Refining a minibinder against a VapC family toxin

The target is a VapC family toxin from a type II toxin-antitoxin system of an Omnitrophica bacterium. Its binding site is a largely helical surface, where a hydrophobic patch is bordered by charged side chains and accessible backbone groups.

Target sequence: MSGTSLLLDTNVAIDFLAGEEGAVSFLNDALKKESVIAVSQITRIELLSYPDISDEEQNKVKSFLDGIEVILITEEVEARAIEIRRRNRLKLPDALILATAIACESTLVSNDSQLIRADIPGATVMKIGQG

Starting minibinder, 85 residues: IFDEAELQEVLQELAKQDEANRPVIRKVFRVSKNHFKKSGSKIKNKDFFPEIYSILEDDAKIGKDEFLVLMLRIRKLMRKRRRRR

Predicted starting complex, target first:
């Protein structure tokens, strides 16, 4: 397995699409390392349903999604999300994103301290800007 | 690692599929072709991305994020072609 498989949470994806320097630098480094970049199906829905999105912004989102992997909510993802929610007070989208990361053995990339502190068994969470 | 012939085929395919970005994709095609003339037929990712972006930034006024999106799309398409045998 060359490179790490990375699953971006929704806010990291939004920051990248907005041109935020830290997120852009992170993705640049990930490309150099030949990491696989993915998002959950939940993140795809959130990006495409963002309120007041312009046609230009929507095309940018679609181009980005075309260049990465989008991981569907499978029965395995669902089962893992159910288990996560039984043991933790996470919102459903967060539980599904974490479950997706575990199911596809990807490192979740997130700056959300709740997700980082959750310390879910089988999950690896990485912060942007922490190196 | 980019093979020149493989990259040129992928860029042509992307240009056919993406009318909105066709002008930028065609410019990447031309710039990369000139780069391969000077550098040879195979280039590692770490050298190609910075060198090509530097030329495109000055000439096409493309943002770093827009360039990276294009590179992600190229890389994904190249992976698909390599799997076809």
């Amino acid at each position: 397995m060359s490179g790490t498989s990375l699953l971006l949470d929704t806010n990291v994806a939004i920051d990248f699409l907005a041109g935020e320097e830290g997120a852009v630098s992170f993705l640049n480094d990930a490309l150099k390392k030949e990491s696989v970049i993915a998002v959950s199906q939940i993140t795809r829905i959130e990006l495409l349903s963002y309120p007041d999105i312009s046609d230009e912004e929507q095309n940018k989102v679609k181009s980005f999604l075309d260049g990465i992997e989008v991981i569907l909510i499978t029965e395995e993802v669902e089962a893992r999300a159910i288990e996560i929610r039984r043991r933790n007070r996470l919102k459903l989208p967060d539980a599904l994103i974490l479950a997706t990361a575990i199911a596809c053995e990807s490192t979740l990339v997130s700056n959300d301290s709740q997700l980082i502190r959750a310390d879910i068994p089988g999950a690896t969470v990485m912060k942007i800007g922490q190196g | 690692i980019f093979d020149e012939a493989e990259l040129q085929e992928v860029l042509q395919e992307l240009a056919k599929q993406d009318e909105a970005n066709r002008p930028v994709i065609r410019k990447v095609f031309r710039v990369s072709k000139n780069h391969f003339k000077k550098s040879g037929s195979k280039i590692k990712n770490k050298d190609f991305f910075p060198e090509i972006y530097s030329i495109l930034e000055d000439d096409a006024k493309i943002g770093k994020d827009e360039f990276l999106v294009l590179m992600l799309r190229i890389r994904k398409l190249m992976r698909k072609r390599r799997r076809r045998r």

All structures and outcomes here are computed predictions, and real binding may differ.

The binder initially leans on its fourth helix. Its Leu68, Val69 and Leu72 cover a patch that includes target Phe16, Leu31 and Phe64, while its Asp65, Arg73 and Arg79 form salt bridges with target Lys60, Asp66 and Glu69, respectively. Each mutant is compared with the parent sequence, meaning the best design so far, and its swaps carry forward only if it replaces that parent.

The first mutant, F2L with D65S, is predicted to strengthen binding and becomes the parent sequence. Binder position 2, in a loop, has no lasting contact either way. On the fourth helix, Ser65 still touches target Phe16 but gives up the salt bridge to Lys60, and the bridge from binder Arg79 also disappears. These losses do not explain the gain, but they suggest that neither ion pair is essential.

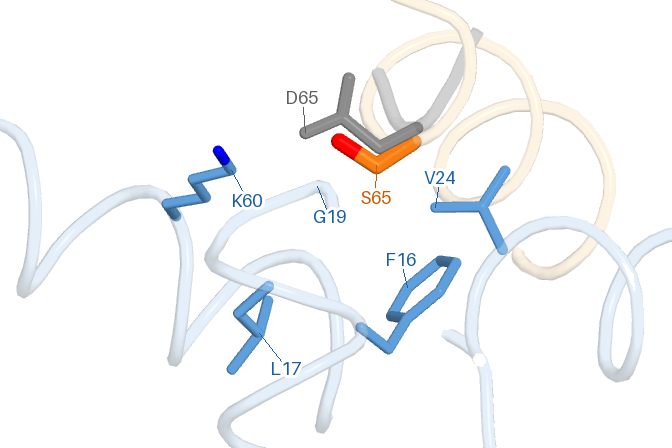
D65S beside target Phe16 and Lys60, with the old side chain gray, the new one orange and target residues blue. The close-ups each come from a single predicted structure, whose polar contacts are dashed; the text counts only contacts that most of the models share.

Combining K64Q, L68I and R73D on the fourth helix greatly reduces predicted binding. Gln64 still meets target Val24, but Ile68 loses target Leu31. Asp73 trades the salt bridge with target Asp66 for a hydrogen bond to the backbone of target Gly67. Placing one negative charge near another plausibly adds to the cost of the lost packing.

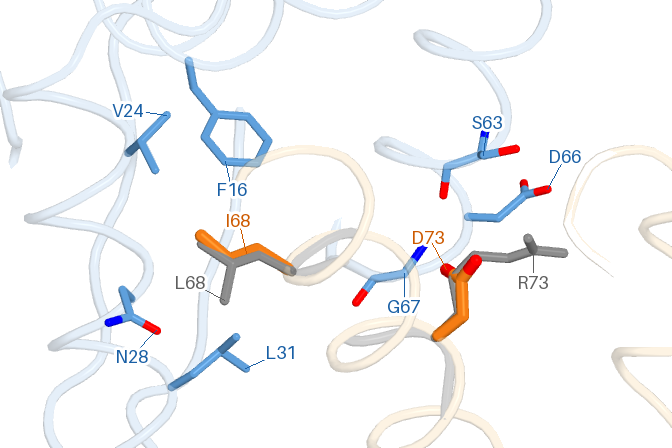
L68I and R73D with target Phe16, Leu31, Asp66 and Gly67.

The mutant carrying S65A, L72I and R75S comes out behind in the prediction. Ala65 stays against target Phe16, but Ile72, which branches closer to the backbone than leucine, no longer reaches target Phe64. The short Ser75 loses arginine's hydrogen bond to the backbone of target Ser35 and only grazes Leu31. Either loss could contribute.

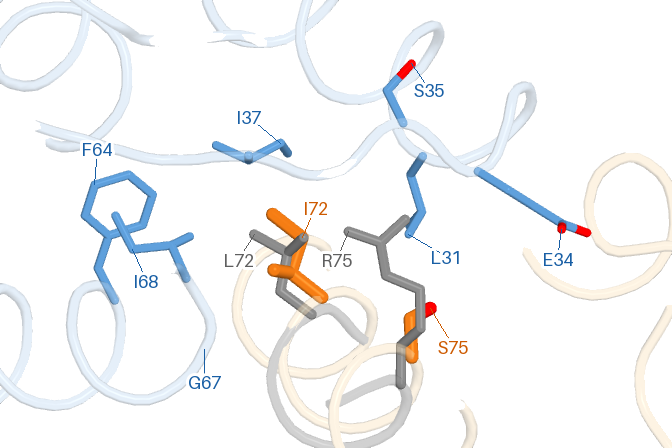
L72I and R75S near target Leu31, Ser35 and Phe64.

With F49Y and L72H, the design is less likely to bind, by the model. Tyr49, on the third helix, gains contact with target Leu31. His72 hydrogen-bonds to the backbone of target Leu27 and touches Ala30, but leaves Phe64. New contacts need not add up to a gain: burying a polar imidazole may cost more than its hydrogen bond repays.

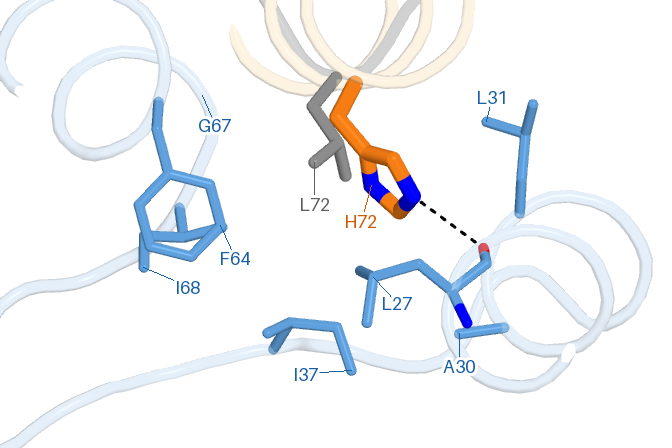
L72H among target Leu27, Ala30, Leu31 and Phe64.

Together, N45Q, S65N, V69E and L72V are predicted to weaken binding sharply. The model cannot place this mutant reliably, so its contacts are unknown. In the parent sequence, loop residue Asn45 hydrogen-bonds to target Glu34, position 65 meets target Phe16, and Val69 and Leu72 share target Phe64. Adding a charge and shortening a side chain over this nonpolar patch are likely liabilities.

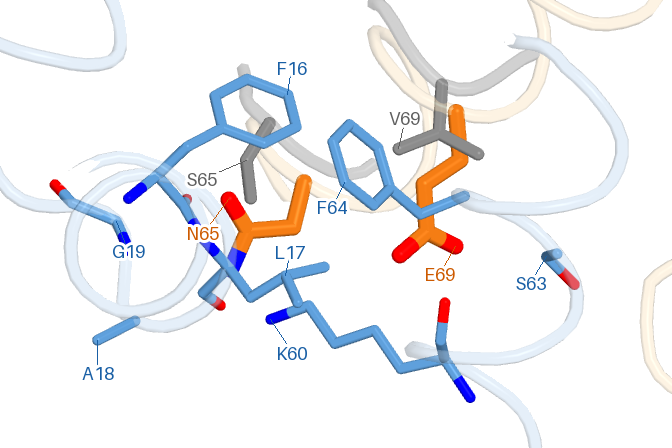
S65N and V69E, laid onto the parent's pose, near target Phe16, Lys60 and Phe64.

Predicted binding is reduced by V69Q with M71L, both on the fourth helix. Leu71 makes fuller contact with target Leu31 than methionine does. Gln69 keeps target Phe16 and Phe64, but both it and binder Arg73 lose touch with target Ser63. A polar amide probably suits these aromatic neighbours less well than valine.

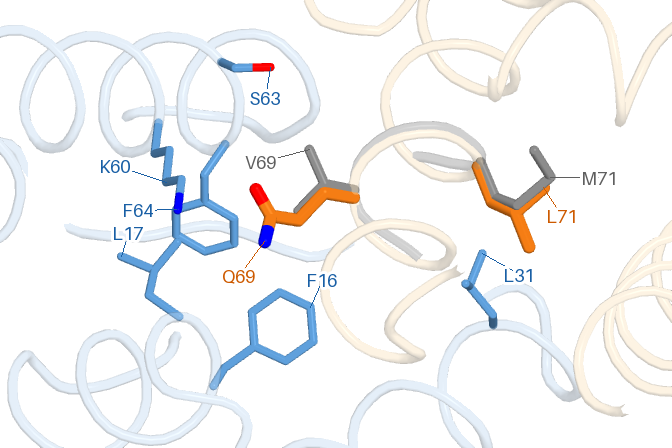
V69Q and M71L with target Phe16, Leu31, Ser63 and Phe64.

The set S65P, E66D, L72Y and R75I is predicted to boost binding, and all four swaps enter the parent sequence. Tyr72 gives up target Phe64 but reaches Leu27 and Ile37, and it hydrogen-bonds to the target backbone at Leu27 and Leu31. Tyrosine seems well suited here, with a ring to cover nonpolar surface and a hydroxyl to engage backbone groups.

Meanwhile, Pro65 retains target Phe16, binder Asp66 only skirts target Lys60 as glutamate does, and Ile75 loses the hydrogen bond to target Ser35. The tyrosine offers the most visible explanation, but simultaneous swaps leave its share uncertain.

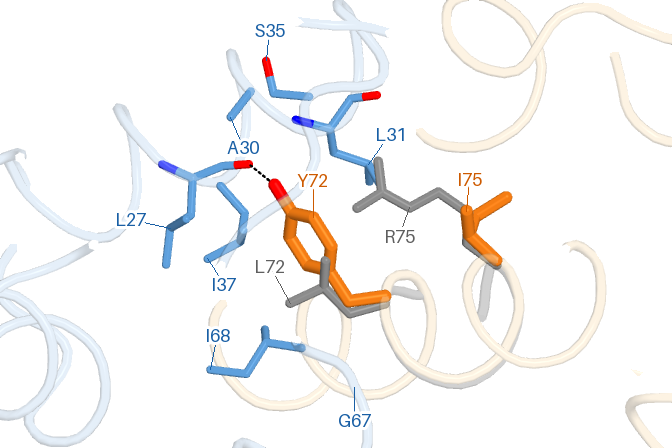
L72Y and R75I beside target Leu27, Leu31, Ser35 and Ile37.

A mutant with N21S, F49H and L68N falls far behind in the prediction and has no dependable placement. Asn21, on the second helix, is peripheral in the parent sequence. Phe49, however, rests against target Leu31, and Leu68 against target Phe16, Leu27 and Asn28. Making both more polar probably erodes the hydrophobic interface.

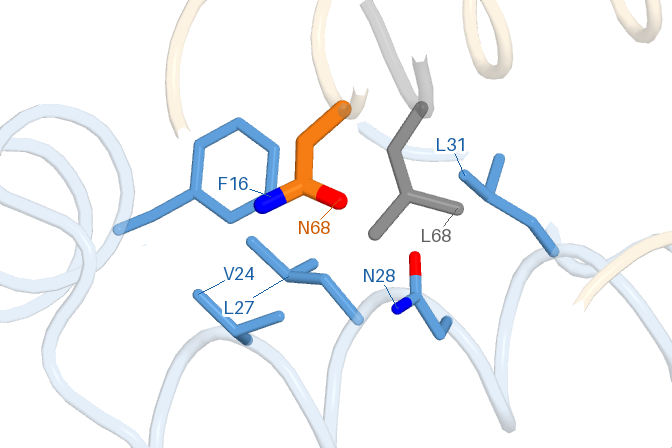
L68N with target Phe16, Leu27 and Asn28.

Introducing M71F, Y72M, R73Y and R79Q is predicted to diminish binding greatly. The arrangement of the complex becomes uncertain, leaving only the old contacts as a guide. Methionine lacks the hydroxyl that Tyr72 offers the target backbone, and tyrosine cannot replace Arg73's salt bridge with target Asp66. Phe71 also adds bulk near target Leu31, while Arg79 has little contact to lose.

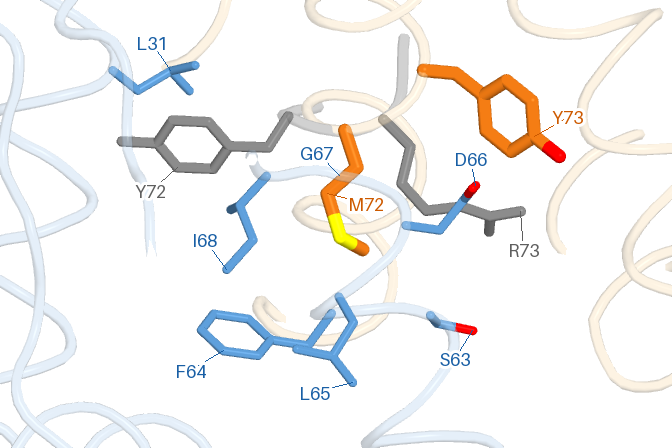
Y72M and R73Y, superimposed on the parent's pose, near target Leu31, Asp66 and Gly67.

The swaps D18N, Y72R and K76E leave the design much less likely to bind, by the model, which finds no convincing placement. Loop residue Asp18 has no regular target partner. Arg72, though, would bring charge into largely nonpolar surroundings. Lys76 hydrogen-bonds to the backbone of target Asp66 and Ile68, probably as a donor, a role that a glutamate side chain cannot fill.

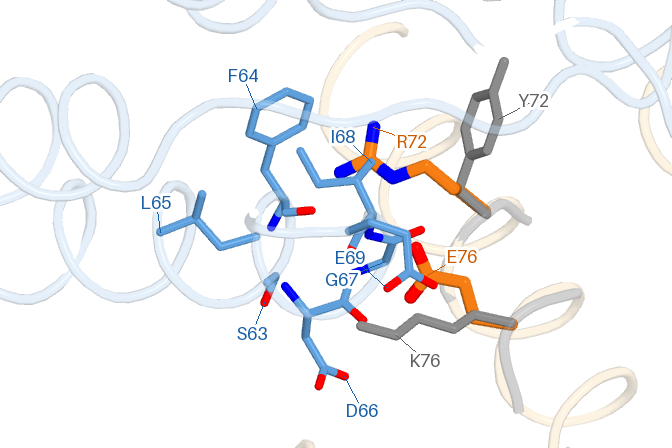
Y72R and K76E, laid onto the parent's pose, with target Asp66, Gly67 and Ile68.

For F49M, L68Y, R73K and R79Q, predicted binding is greatly reduced. No trustworthy complex emerges, so explanations are tentative. Tyrosine may be too bulky for Leu68's place beside target Phe16 and Leu27. Lys73 preserves the positive charge but lacks arginine's reach and broad bonding group for target Asp66, and Met49 removes a ring from beside target Leu31.

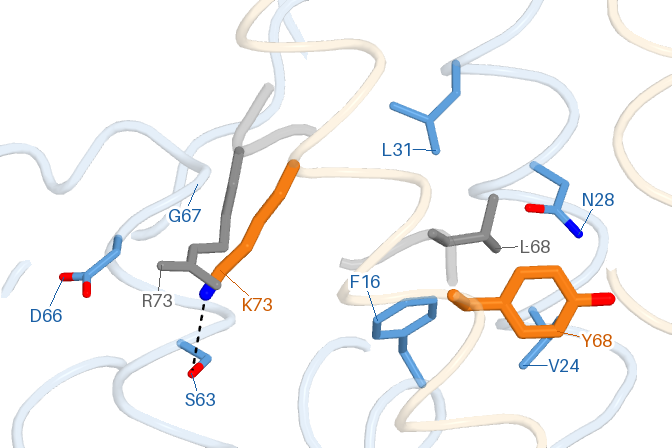
L68Y and R73K near target Phe16, Asn28 and Asp66.

The combination N45L, F49L, Y72V and I75A is predicted to weaken binding severely. Leu45 keeps target Glu34, Leu49 touches target Leu31 and Lys32, and position 75 stays marginal. The clearest change is at Val72, which loses both backbone hydrogen bonds and the packing against target Leu27 and Ile37. Valine appears too short for this position.

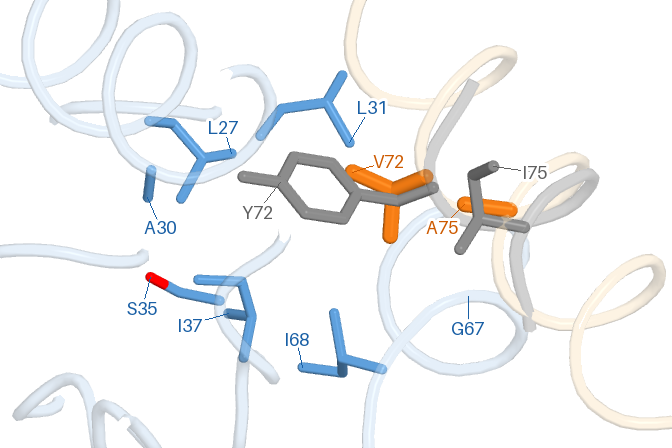
Y72V and I75A with target Leu27, Leu31 and Ile37.

With I1S, F49Y and P50D, the mutant comes out ahead in the prediction and becomes the parent sequence. At the binder's N terminus, the backbone of Ser1 hydrogen-bonds to target Glu34. On the third helix, Tyr49 keeps target Leu31 and adds Lys32, while Asp50 forms a salt bridge with that lysine, which proline only brushes. Together they seem to extend the interface onto the site's charged rim.

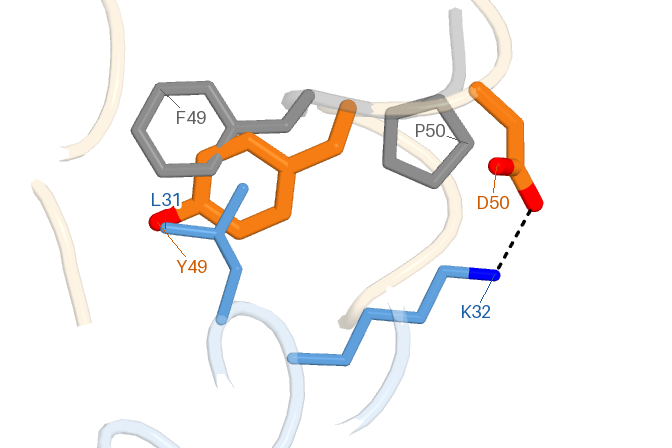
F49Y and P50D beside target Leu31 and Lys32.

Making Y49F, D50H, D66Y and M71F is predicted to diminish binding by a wide margin. Binder positions 49 and 50 both let go of target Lys32, removing the salt bridge. Tyr66 finds no consistent partner, and Phe71 meets target Leu31 just as methionine does. Losing the lysine is a plausible cause, although the added bulk may matter too.

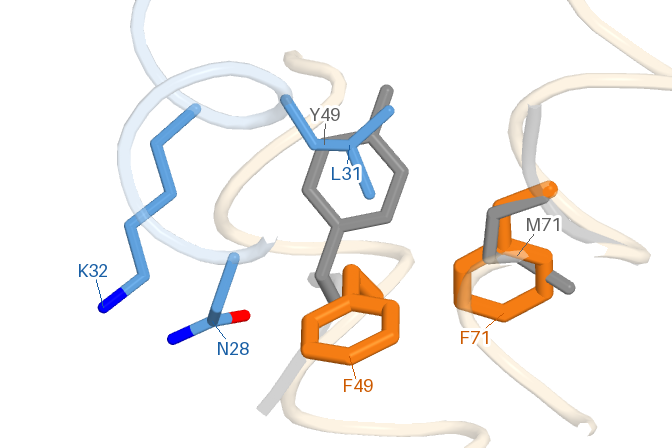
Y49F and M71F near target Asn28, Leu31 and Lys32.

After S1Q and D66E, predicted binding is essentially unchanged, so the parent sequence stays. Gln1 loses the hydrogen bond to target Glu34, while the binder's longer Glu66 reaches target Lys60 to form a salt bridge. The effects may cancel, or both contacts may be worth little, as is common where water competes for polar groups.

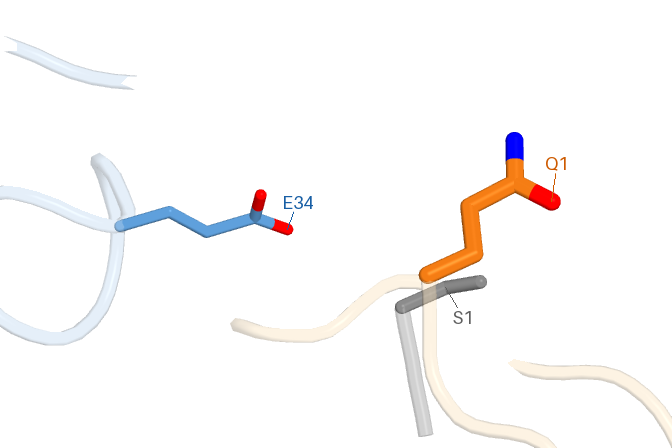
S1Q next to target Glu34.

The mutant with K46D, P65S and V69I comes out about level in the prediction and is not kept. Asp46, on the third helix, largely withdraws from target Lys32. Target Lys60 gains a hydrogen bond from binder Ser65, contact with Ile69 and a salt bridge with binder Asp66, yet again without a net benefit. Ile69 preserves all of valine's contacts, suggesting room for a slightly larger aliphatic side chain.

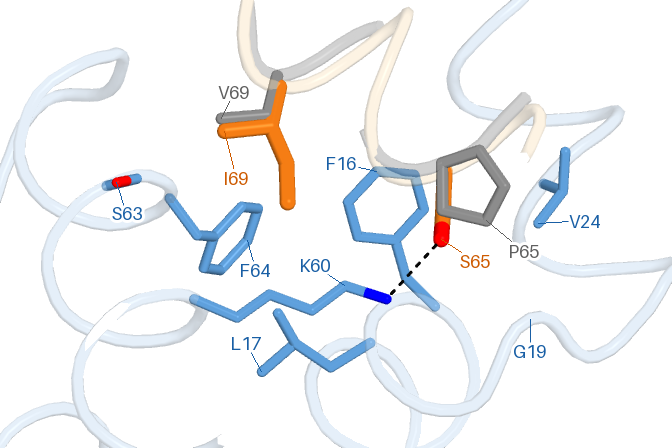
V69I and P65S with target Phe16, Lys60, Ser63 and Phe64.

Pairing K46A with Y49F leaves predicted binding about the same, and neither swap carries forward. Ala46 still touches target Lys32, whereas Phe49 retains only target Leu31. The hydroxyl of Tyr49 thus looks dispensable, and the steep drop in the earlier mutant containing Y49F more likely involves its other swaps, perhaps D50H.

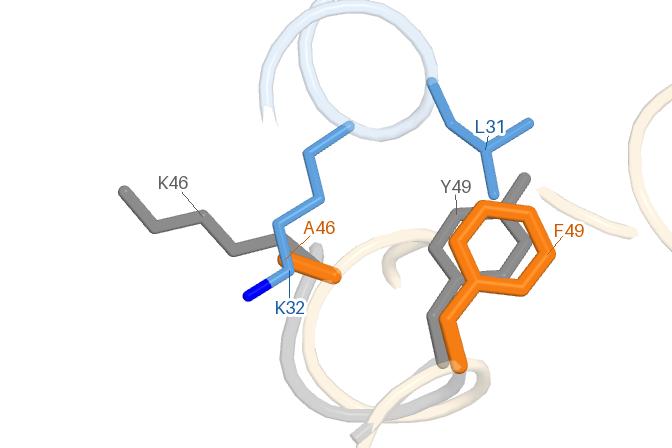
Y49F and K46A beside target Leu31 and Lys32.

A design bearing D50N, K64R, Y72K and R73Q is far less likely to bind, by the model, and its position on the target is unresolved. Neutral amides at binder positions 50 and 73 cannot form the salt bridges to target Lys32 and Asp66. Lys72 replaces a packed ring with a flexible charge, while Arg64 is a milder change near target Val24 and Asn28. Several anchors probably fail together.

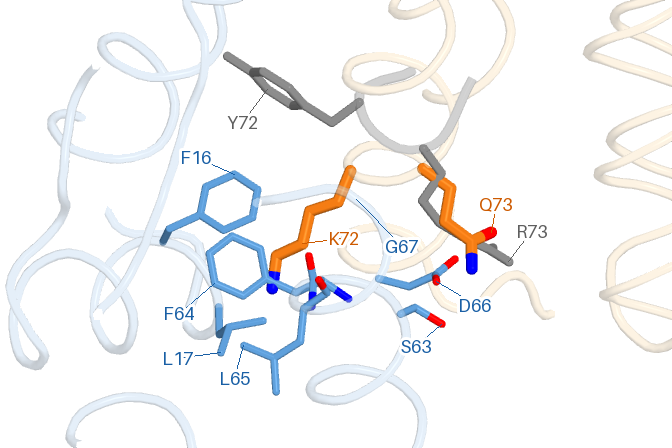
Y72K and R73Q, placed on the parent's pose, near target Phe64, Asp66 and Gly67.

The best design overall is the parent sequence established by I1S, F49Y and P50D. It also carries F2L, D65P (by way of serine), E66D, L72Y and R75I. It is predicted to bind far better than the starting design, with a confidently modelled interface.

Final sequence: SLDEAELQEVLQELAKQDEANRPVIRKVFRVSKNHFKKSGSKIKNKDFYDEIYSILEDDAKIGKPDFLVLMYRIIKLMRKRRRRR

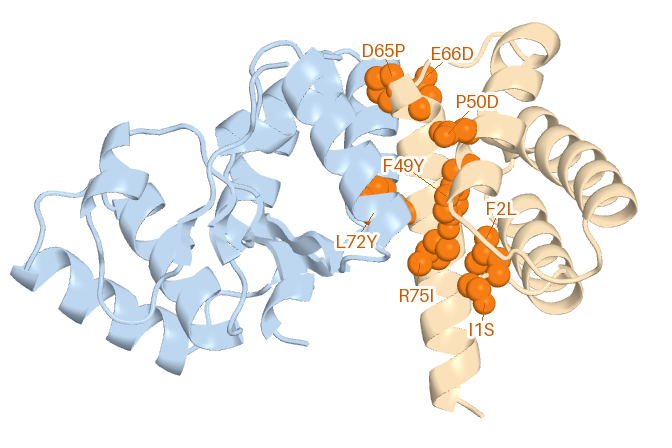
The whole final complex, with the target pale blue, the binder pale orange and side chains that differ from the start as orange spheres.

Against this target, the predictions favor a helix with a hydrophobic centre: leucine at binder position 68 and valine or isoleucine at 69, together covering target Phe16, Leu27 and Phe64. At 72 they favor tyrosine, which combines nonpolar packing with hydrogen bonds to the target backbone. Around that centre they favor Arg73 opposite target Asp66, Lys76 against the target backbone, an aromatic ring at 49 and methionine at 71 beside target Leu31, and Asp50 opposite target Lys32. Binder positions 1, 46 and 65 appear more forgiving, and pairing with target Lys60 brings no evident advantage.

The predictions disfavor designs with polar side chains at 68 or 69, a bulky ring at 68, short or charged residues at 72, or lost or reversed charges at 50, 73 and 76. Because every mutant combines swaps, these preferences are inferences from recurring patterns and modelled contacts.